User: The target is an acylphosphatase from Polyporales: MSYRAFKFIVSGRVQDVNYRAFAKGIAHDAGVVGWIANDTTGQVVGEAQGSEGALDRFKKALHTGPKHARVKGVDLSNERILYGLEYDVFEVRRVRSD
The starting nanobody is: DVQLVESGGGLVQAGGSLRLSCAASGFTISSYAMYWGRQAPGKGREWVSGIYTVNDYTAYASSVKGRFTISRDNAKNTLYLQMNNLKPEDTALYYCARPKKRRGVSFSDFYWGQGTQVTVSS

Structure prediction before any mutation:
């Protein structure tokens, strides 16, 4: 069996509403690894990896967001099949993590 | 040992309601995401609903949203699925599931119950 991966960009009122903490909690619960960060344009960005089912559930959560978020869209890119995960956990990062 | 035991299924007429229960043992139900799934004859397993550890977030498959409600009673260590306005296409074996790991990657690894049959007649 194989894993999947995608990058994502979440637009809307999604910064300063605990979006990243929500997404991290959902990722841990669903078995998704990767990272999430606020960008400088007001969006939330990241990468997610896991089974197809776990990622489908994670995508639903990205479209919902936490209570005070207003999600206008979720754009996926770099969708690919993985035979090994590239991350151990799902974590919150800064956009420039160096 | 982790065990999940479903009950509450049966025969019901279209438009009716049923409440399914999933009694959990060997772990604390509030510490994990919990799911309901179903399998209709001749079809693969379908995820129906989930309740997560974060912010009481619940999610539903589009085919059941607005009709089904997932909940849990932590004192009884039991997961529930309230099913309203049942349709013949809801006929399936319903099972609850828990990921084998609390967090981190779990490739389709779940504990499942044996399931409880729901049959919706016209």
């Amino acid at each position: 069996m194989s894993y999947r991966a995608f990058k994502f960009i979440v637009s809307g009122r999604v910064q300063d509403v605990n979006y990243r903490a929500f997404a991290k909690g959902i990722a841990h619960d669903a078995g998704v690894v990767g990272w999430i960060a606020n960008d400088t344009t007001g969006q939330v960005v990241g990468e997610a990896q896991g089974s197809e089912g776990a990622l489908d559930r994670f995508k639903k959560a990205l479209h919902t967001g936490p209570k005070h978020a207003r999600v206008k869209g979720v754009d996926l890119s770099n969708e690919r099949i993985l035979y090994g995960l590239e991350y151990d956990v799902f974590e919150v990062r800064r956009v420039r993590s160096d | 040992d982790v065990q999940l035991v479903e009950s509450g299924g049966g025969l019901v007429q279209a438009g009716g309601s049923l409440r399914l229960s999933c009694a959990a043992s060997g772990f604390t139900i509030s510490s994990y995401a919990m799911y309901w799934g179903r399998q209709a004859p001749g079809k693969g397993r379908e995820w129906v609903s989930g309740i997560y550890t974060v912010n009481d977030y619940t999610a539903y498959a589009s085919s059941v949203k607005g009709r089904f409600t997932i909940s849990r009673d932590n004192a009884k260590n039991t997961l529930y699925l309230q099913m309203n306005n049942l349709k013949p296409e809801d006929t399936a074996l319903y099972y609850c599931a828990r990921p084998k790991k609390r967090r981190g990657v779990s490739f389709s690894d779940f504990y499942w119950g044996q399931g409880t049959q729901v049959t919706v007649s016209s």
Where do they meet?

Reply: Mainly on the target's helices. The binder's CDR2 covers target F22, I26 and D29, its Y35 and W47 rest on target R57, and its CDR3 reaches target Y3, H28 and L85. Numbering is sequential along each chain. All structures and outcomes here come from computational prediction, not measurement.

User: Suppose the binder takes T53Y. Is that an upgrade?

Reply: No, a large predicted downgrade. T53 in CDR2 hydrogen bonds to target D29 through both backbone and side chain. Tyrosine probably cannot fit that arrangement, and the candidate has no reliable pose.

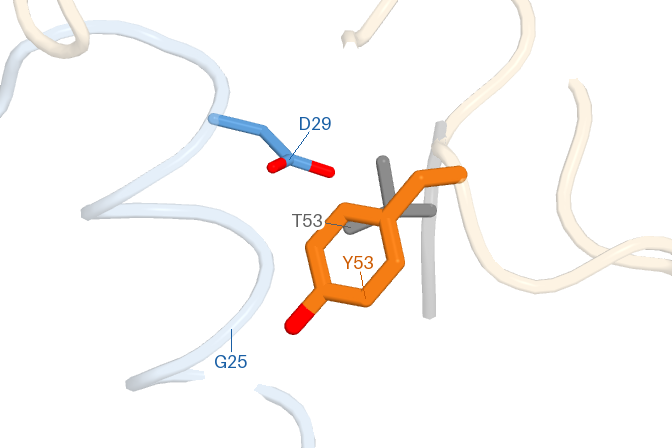
T53Y overlaid on the earlier pose by target G25 and D29, with the old side chain gray, the new orange and target residues blue. Dashes in these pictures mark polar contacts in a single prediction; the text counts only contacts that most of the models share.

User: Does Y57F with R102Q bind more tightly than the working design?

Reply: No, far less tightly, by prediction. Y57 in CDR2 lies against target F22, I26, A61 and T64, while R102 in CDR3 grazes target H28 and D29. A hydroxyl and a positive charge go together, and either loss could explain the uncertain placement.

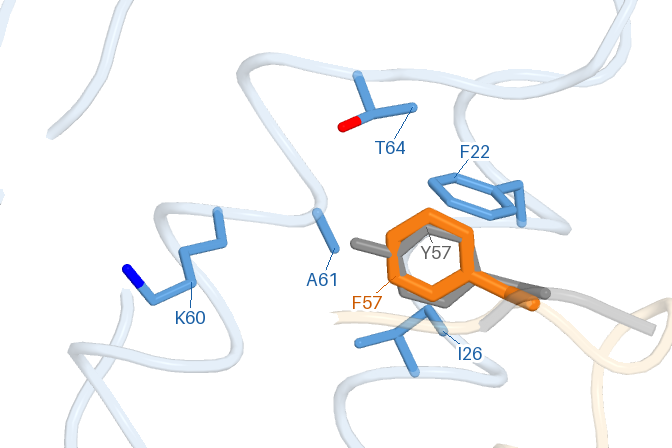
Y57F among target F22, I26, A61 and T64.

User: Assume Y57Q and V105W are introduced. Is binding predicted to drop?

Reply: Yes, steeply, with no dependable pose. Glutamine removes the ring from a largely nonpolar patch, and tryptophan adds bulk where CDR3's V105 meets target L85. Their effects cannot be separated.

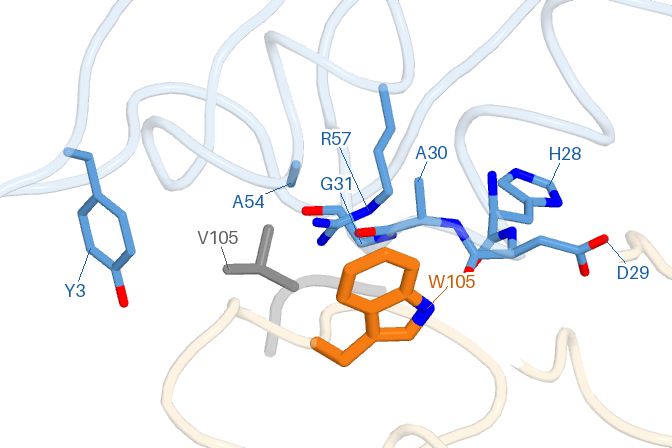
V105W overlaid on the earlier pose near target Y3, H28 and G31.

User: Does R103Y disrupt association?

Reply: Yes, predicted association is badly disrupted. R103 in CDR3 leans on target H28, and tyrosine leaves the docking unresolved. A rigid, neutral ring may be a poor replacement for a flexible cation.

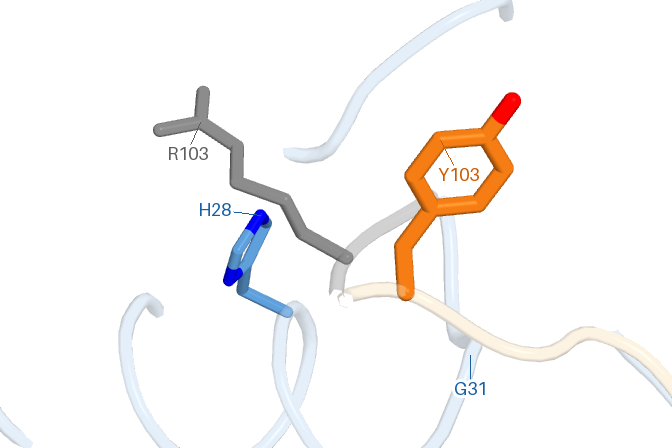
R103Y beside target H28 and G31.

User: Do A33Y and R103K make a weaker binder?

Reply: Yes, much weaker in the prediction, with no convincing pose. Lysine keeps the charge near target H28 but shortens the reach. In CDR1, A33 sits against target D29, where tyrosine may be too large. Either could be responsible.

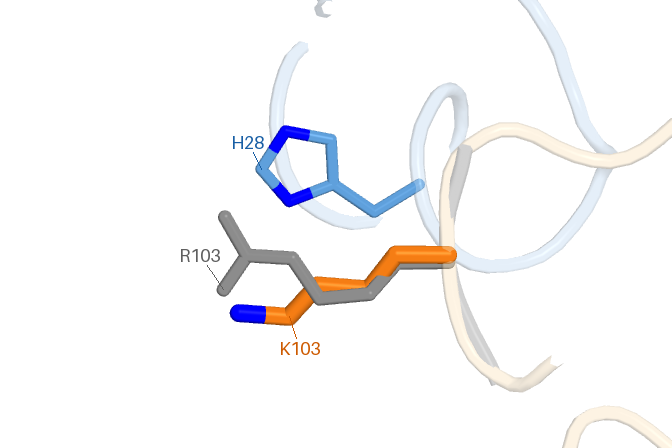
R103K overlaid on the earlier pose by target H28.

User: What is the expected outcome of T53R with F110D?

Reply: Binding is likely much impaired. Arginine could in principle pair with target D29, but it displaces threonine's hydrogen-bonding hydroxyl. CDR3 also loses the ring that brushes target R57, and no trustworthy complex emerges.

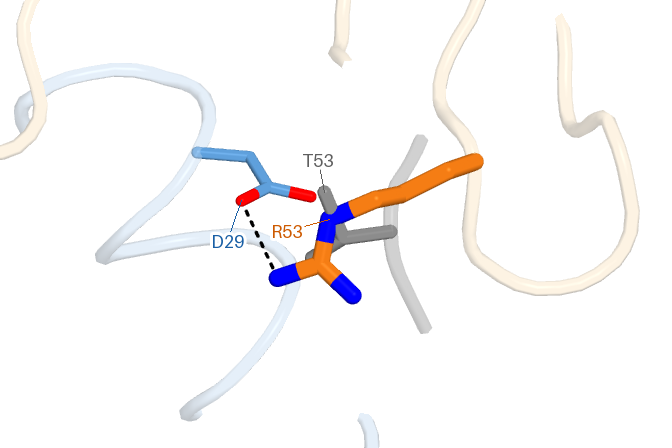
T53R beside target D29.

User: Suppose N55L and S106A go in. Is that an upgrade?

Reply: Yes, a large predicted upgrade, and both enter the working design. In CDR2, N55 skims target F22 and P66, whereas leucine has no lasting contact. In CDR3, S106 grazes only target G31, while alanine also brushes target Y3, V33 and L85. Binder F107 gains packing against target A30 and G31. A methyl may suit this fairly nonpolar spot, though neither substitution is tested alone.

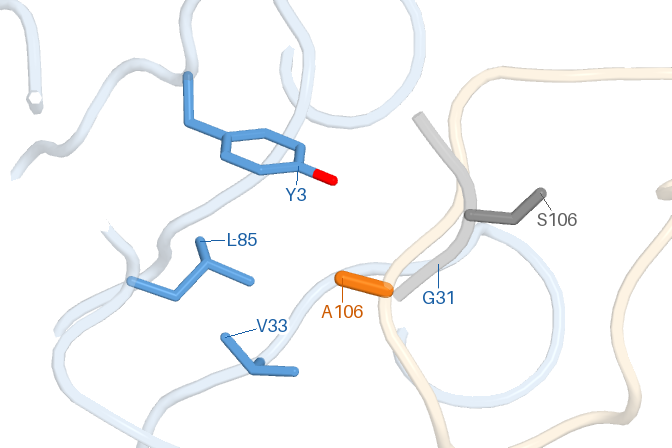
S106A among target Y3, G31, V33 and L85.

User: Does the F107S candidate bind more tightly?

Reply: Yes, it is predicted to, and the working design keeps it. F107 presses on target D29, A30 and G31, while serine only skims target G31 and S51. Lost packing does not explain a gain, but a small residue may let CDR3 settle better.

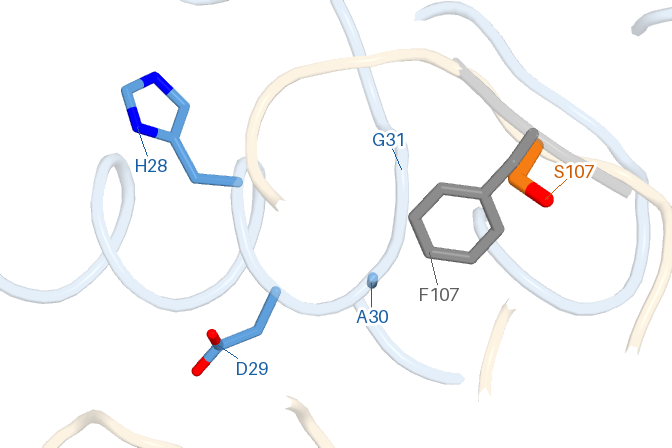
F107S near target H28, D29, A30 and G31.

User: Assume V54I and S108T are added. Does predicted binding drop?

Reply: Yes, sharply, and the binder shifts. Isoleucine in CDR2 keeps valine's contacts with target F22, G25 and I26. In CDR3, position 108 trades packing against target M1 for a faint touch on target S51. Either added bulk might cause the shift.

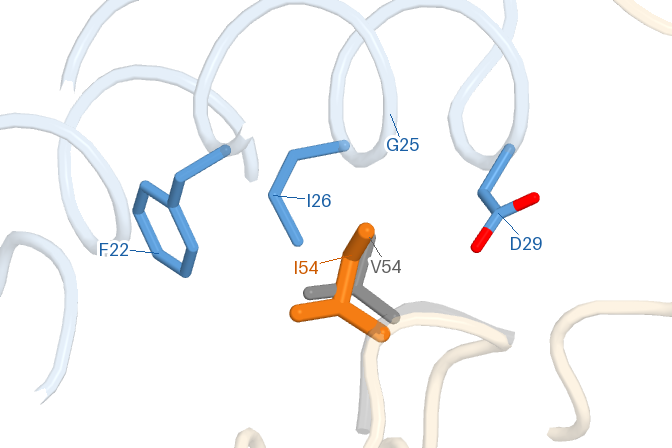
V54I against target F22, G25 and I26.

User: Does F110D alone disrupt association?

Reply: Yes, severely, as modelled, leaving no reliable pose. F110 makes only glancing contact with target R57, which hardly explains this. The ring may support CDR3's shape in a way aspartate cannot.

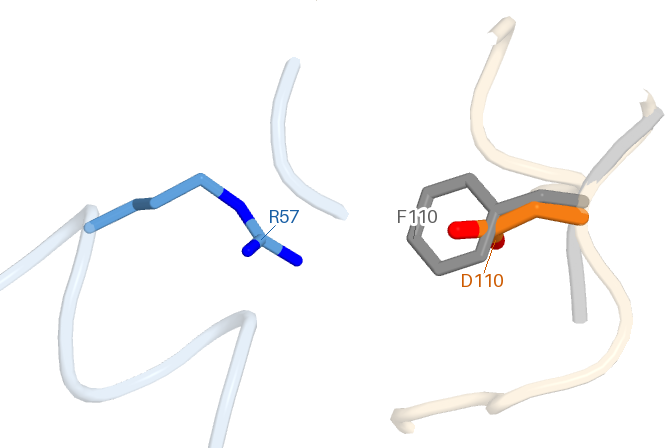
F110D overlaid on the earlier pose by target R57.

User: Does Y52Q make a weaker binder?

Reply: Yes, a far weaker one is predicted. Y52 in CDR2 covers target I26 and D29. Glutamine is polar and lacks that broad face, which may be why the binder finds no clear seat.

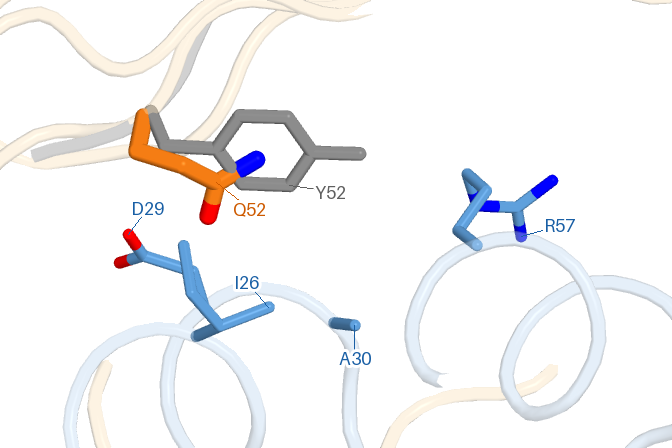
Y52Q overlaid on the earlier pose near target I26 and D29.

User: What is expected from S31D with A106S?

Reply: Binding is likely much impaired. Position 31 in CDR1 has no steady contact either way, and the restored serine hydrogen bonds to the backbone of target G31. That alanine suits 106 better is again plausible, but the added negative charge could also matter.

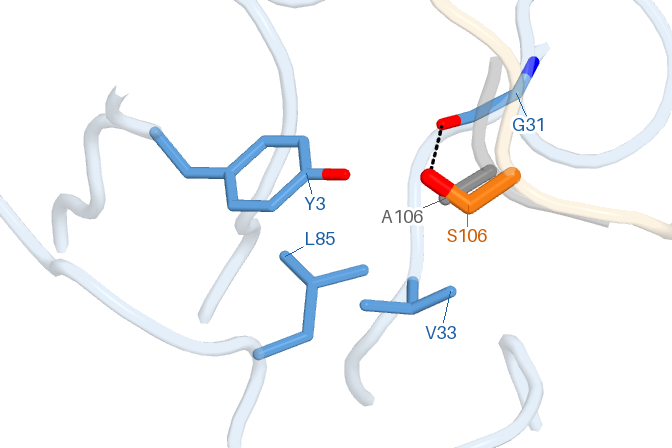
A106S among target Y3, G31, V33 and L85.

User: Suppose S107R is swapped in. Is that an upgrade?

Reply: No, a predicted downgrade. Arginine replaces serine's light contacts with packing against target G31 and a hydrogen bond to the backbone of target D29. Like phenylalanine, it touches more yet fares worse, suggesting that small size matters here.

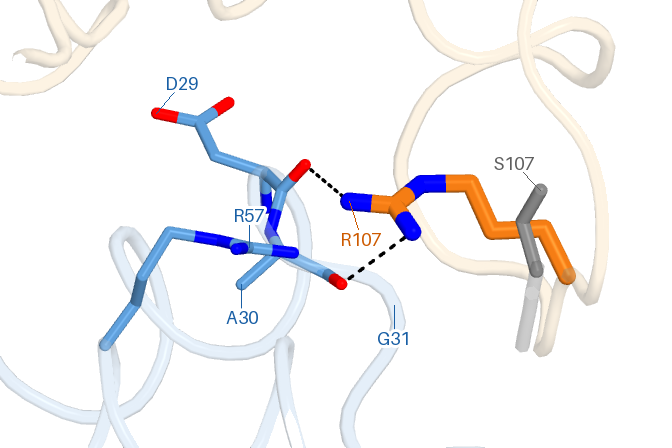
S107R near target D29, A30 and G31.

User: Does S108R with F110L bind more tightly?

Reply: No, far less tightly, as computed. Position 108 leaves target M1 and just reaches target E86, while leucine loses the touch on target R57. The binder moves, and its R103 loses a hydrogen bond to the backbone of target G25. Neither substitution can be singled out.

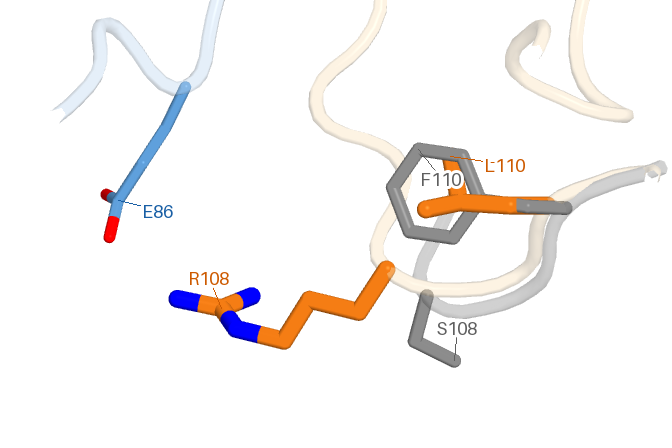
S108R and F110L with target E86, the old binder overlaid on the new pose.

User: Assume P99H is introduced. Is binding predicted to drop?

Reply: Yes, greatly. P99 in CDR3 lightly touches target D29; histidine holds no contact, and the pose changes. Proline's rigidity probably helps set the loop's path.

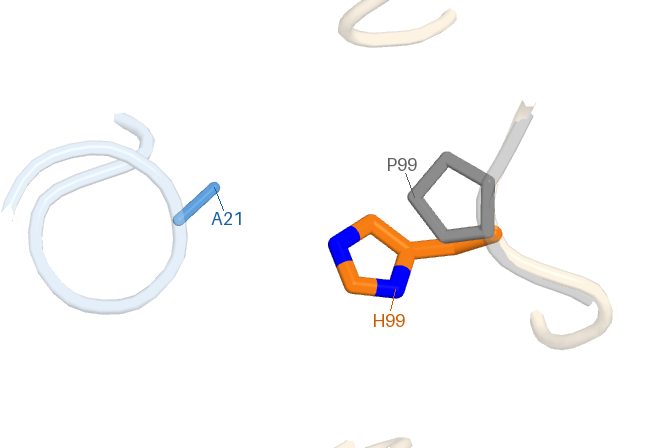
P99H with target A21, the old binder overlaid on the new pose.

User: Does T53L disrupt association?

Reply: Yes, heavily, by prediction. Leucine retains the packing and backbone hydrogen bond with target D29 but cannot make the side-chain bond. This points to threonine's hydroxyl as the valuable feature.

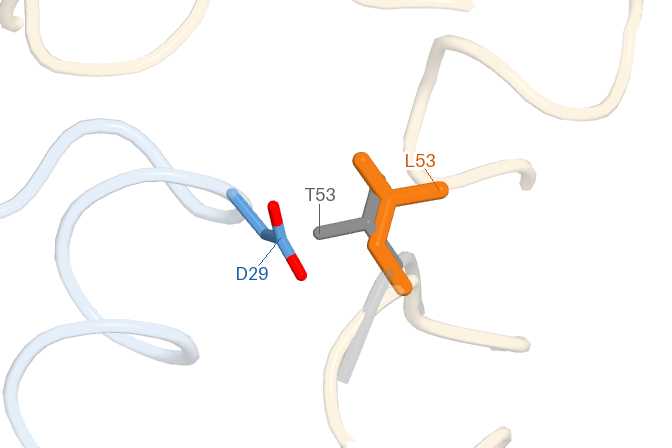
T53L beside target D29.

User: Do T53N and F110Q weaken the binder?

Reply: Yes, expected binding is far weaker, with no settled pose. Asparagine could donate a hydrogen bond to target D29, but with different geometry, and glutamine removes the ring near target R57. Both may contribute.

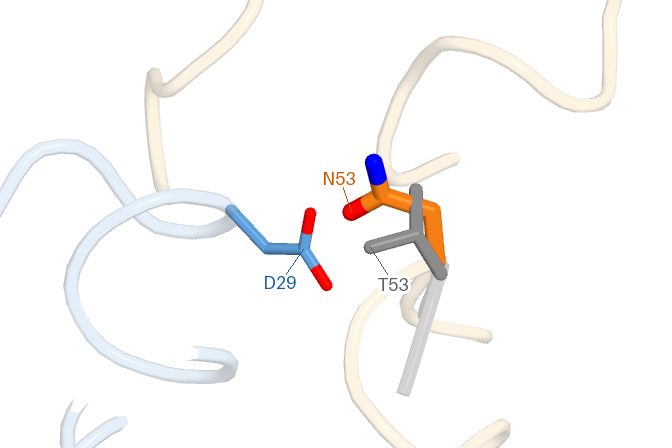
T53N overlaid on the earlier pose by target D29.

User: What is the expected outcome of Y52N with S108T?

Reply: Binding is likely greatly impaired, and the placement is uncertain. Asparagine removes the ring over target I26 and D29, while threonine adds a methyl by target M1. This echoes Y52Q, although S108T may share the blame.

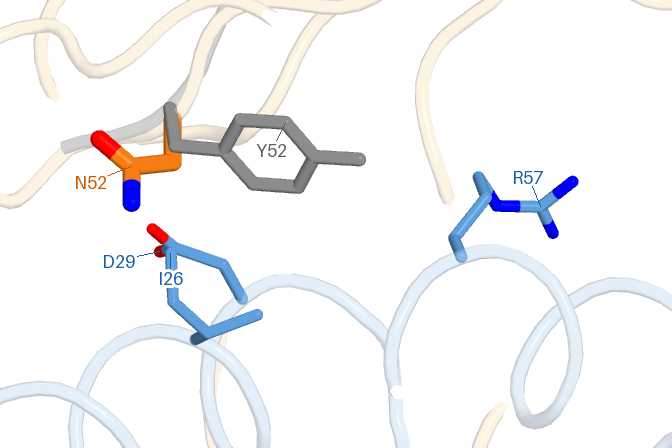
Y52N overlaid on the earlier pose near target I26, D29 and R57.

User: Suppose T53K and Y57V go in. Is that an upgrade?

Reply: No, a large predicted downgrade, without a credible pose. Lysine gives up the hydroxyl that bonds to target D29. Valine lacks the reach of Y57, which in the working design spans the nonpolar patch and hydrogen bonds to the backbone of target A61. Either loss might suffice.

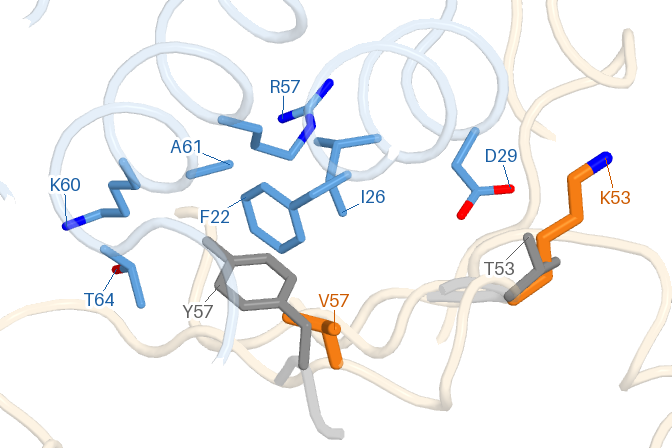
Y57V and T53K overlaid on the earlier pose near target F22, I26, D29 and A61.

User: Which design comes out best?

Reply: The one carrying N55L, S106A and F107S, predicted to bind far better than the start and with a confidently modelled interface: DVQLVESGGGLVQAGGSLRLSCAASGFTISSYAMYWGRQAPGKGREWVSGIYTVLDYTAYASSVKGRFTISRDNAKNTLYLQMNNLKPEDTALYYCARPKKRRGVASSDFYWGQGTQVTVSS

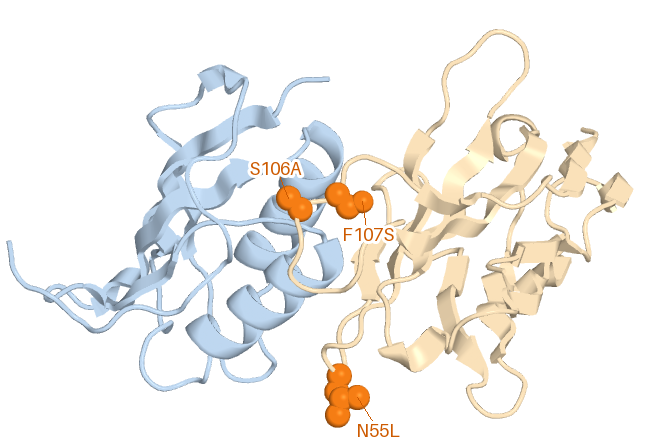
The final complex, with the target pale blue, the binder pale orange and the substituted side chains as orange spheres.

User: What does this target want from a binder?

Reply: The predictions favor a close fit around target D29. Binder T53 supplies a compact hydrogen-bond donor, A33 and Y52 pack alongside, and R103 forms a salt bridge to it. R103 also bonds to the backbone of target G25, and binder G104 pairs backbone to backbone with target H28.

Around target F22 and I26, they favor tyrosines at binder 52 and 57, with V54 beside them. Binder Y35 and W47 cover target R57, though neither is varied. In CDR3 they favor a small residue at 107, probably alanine at 106 and serine at 108, and keeping P99 and F110 despite their slight contacts.

They disfavor replacing T53, stripping the CDR2 rings, or putting bulk at 107, even when it brings a new hydrogen bond.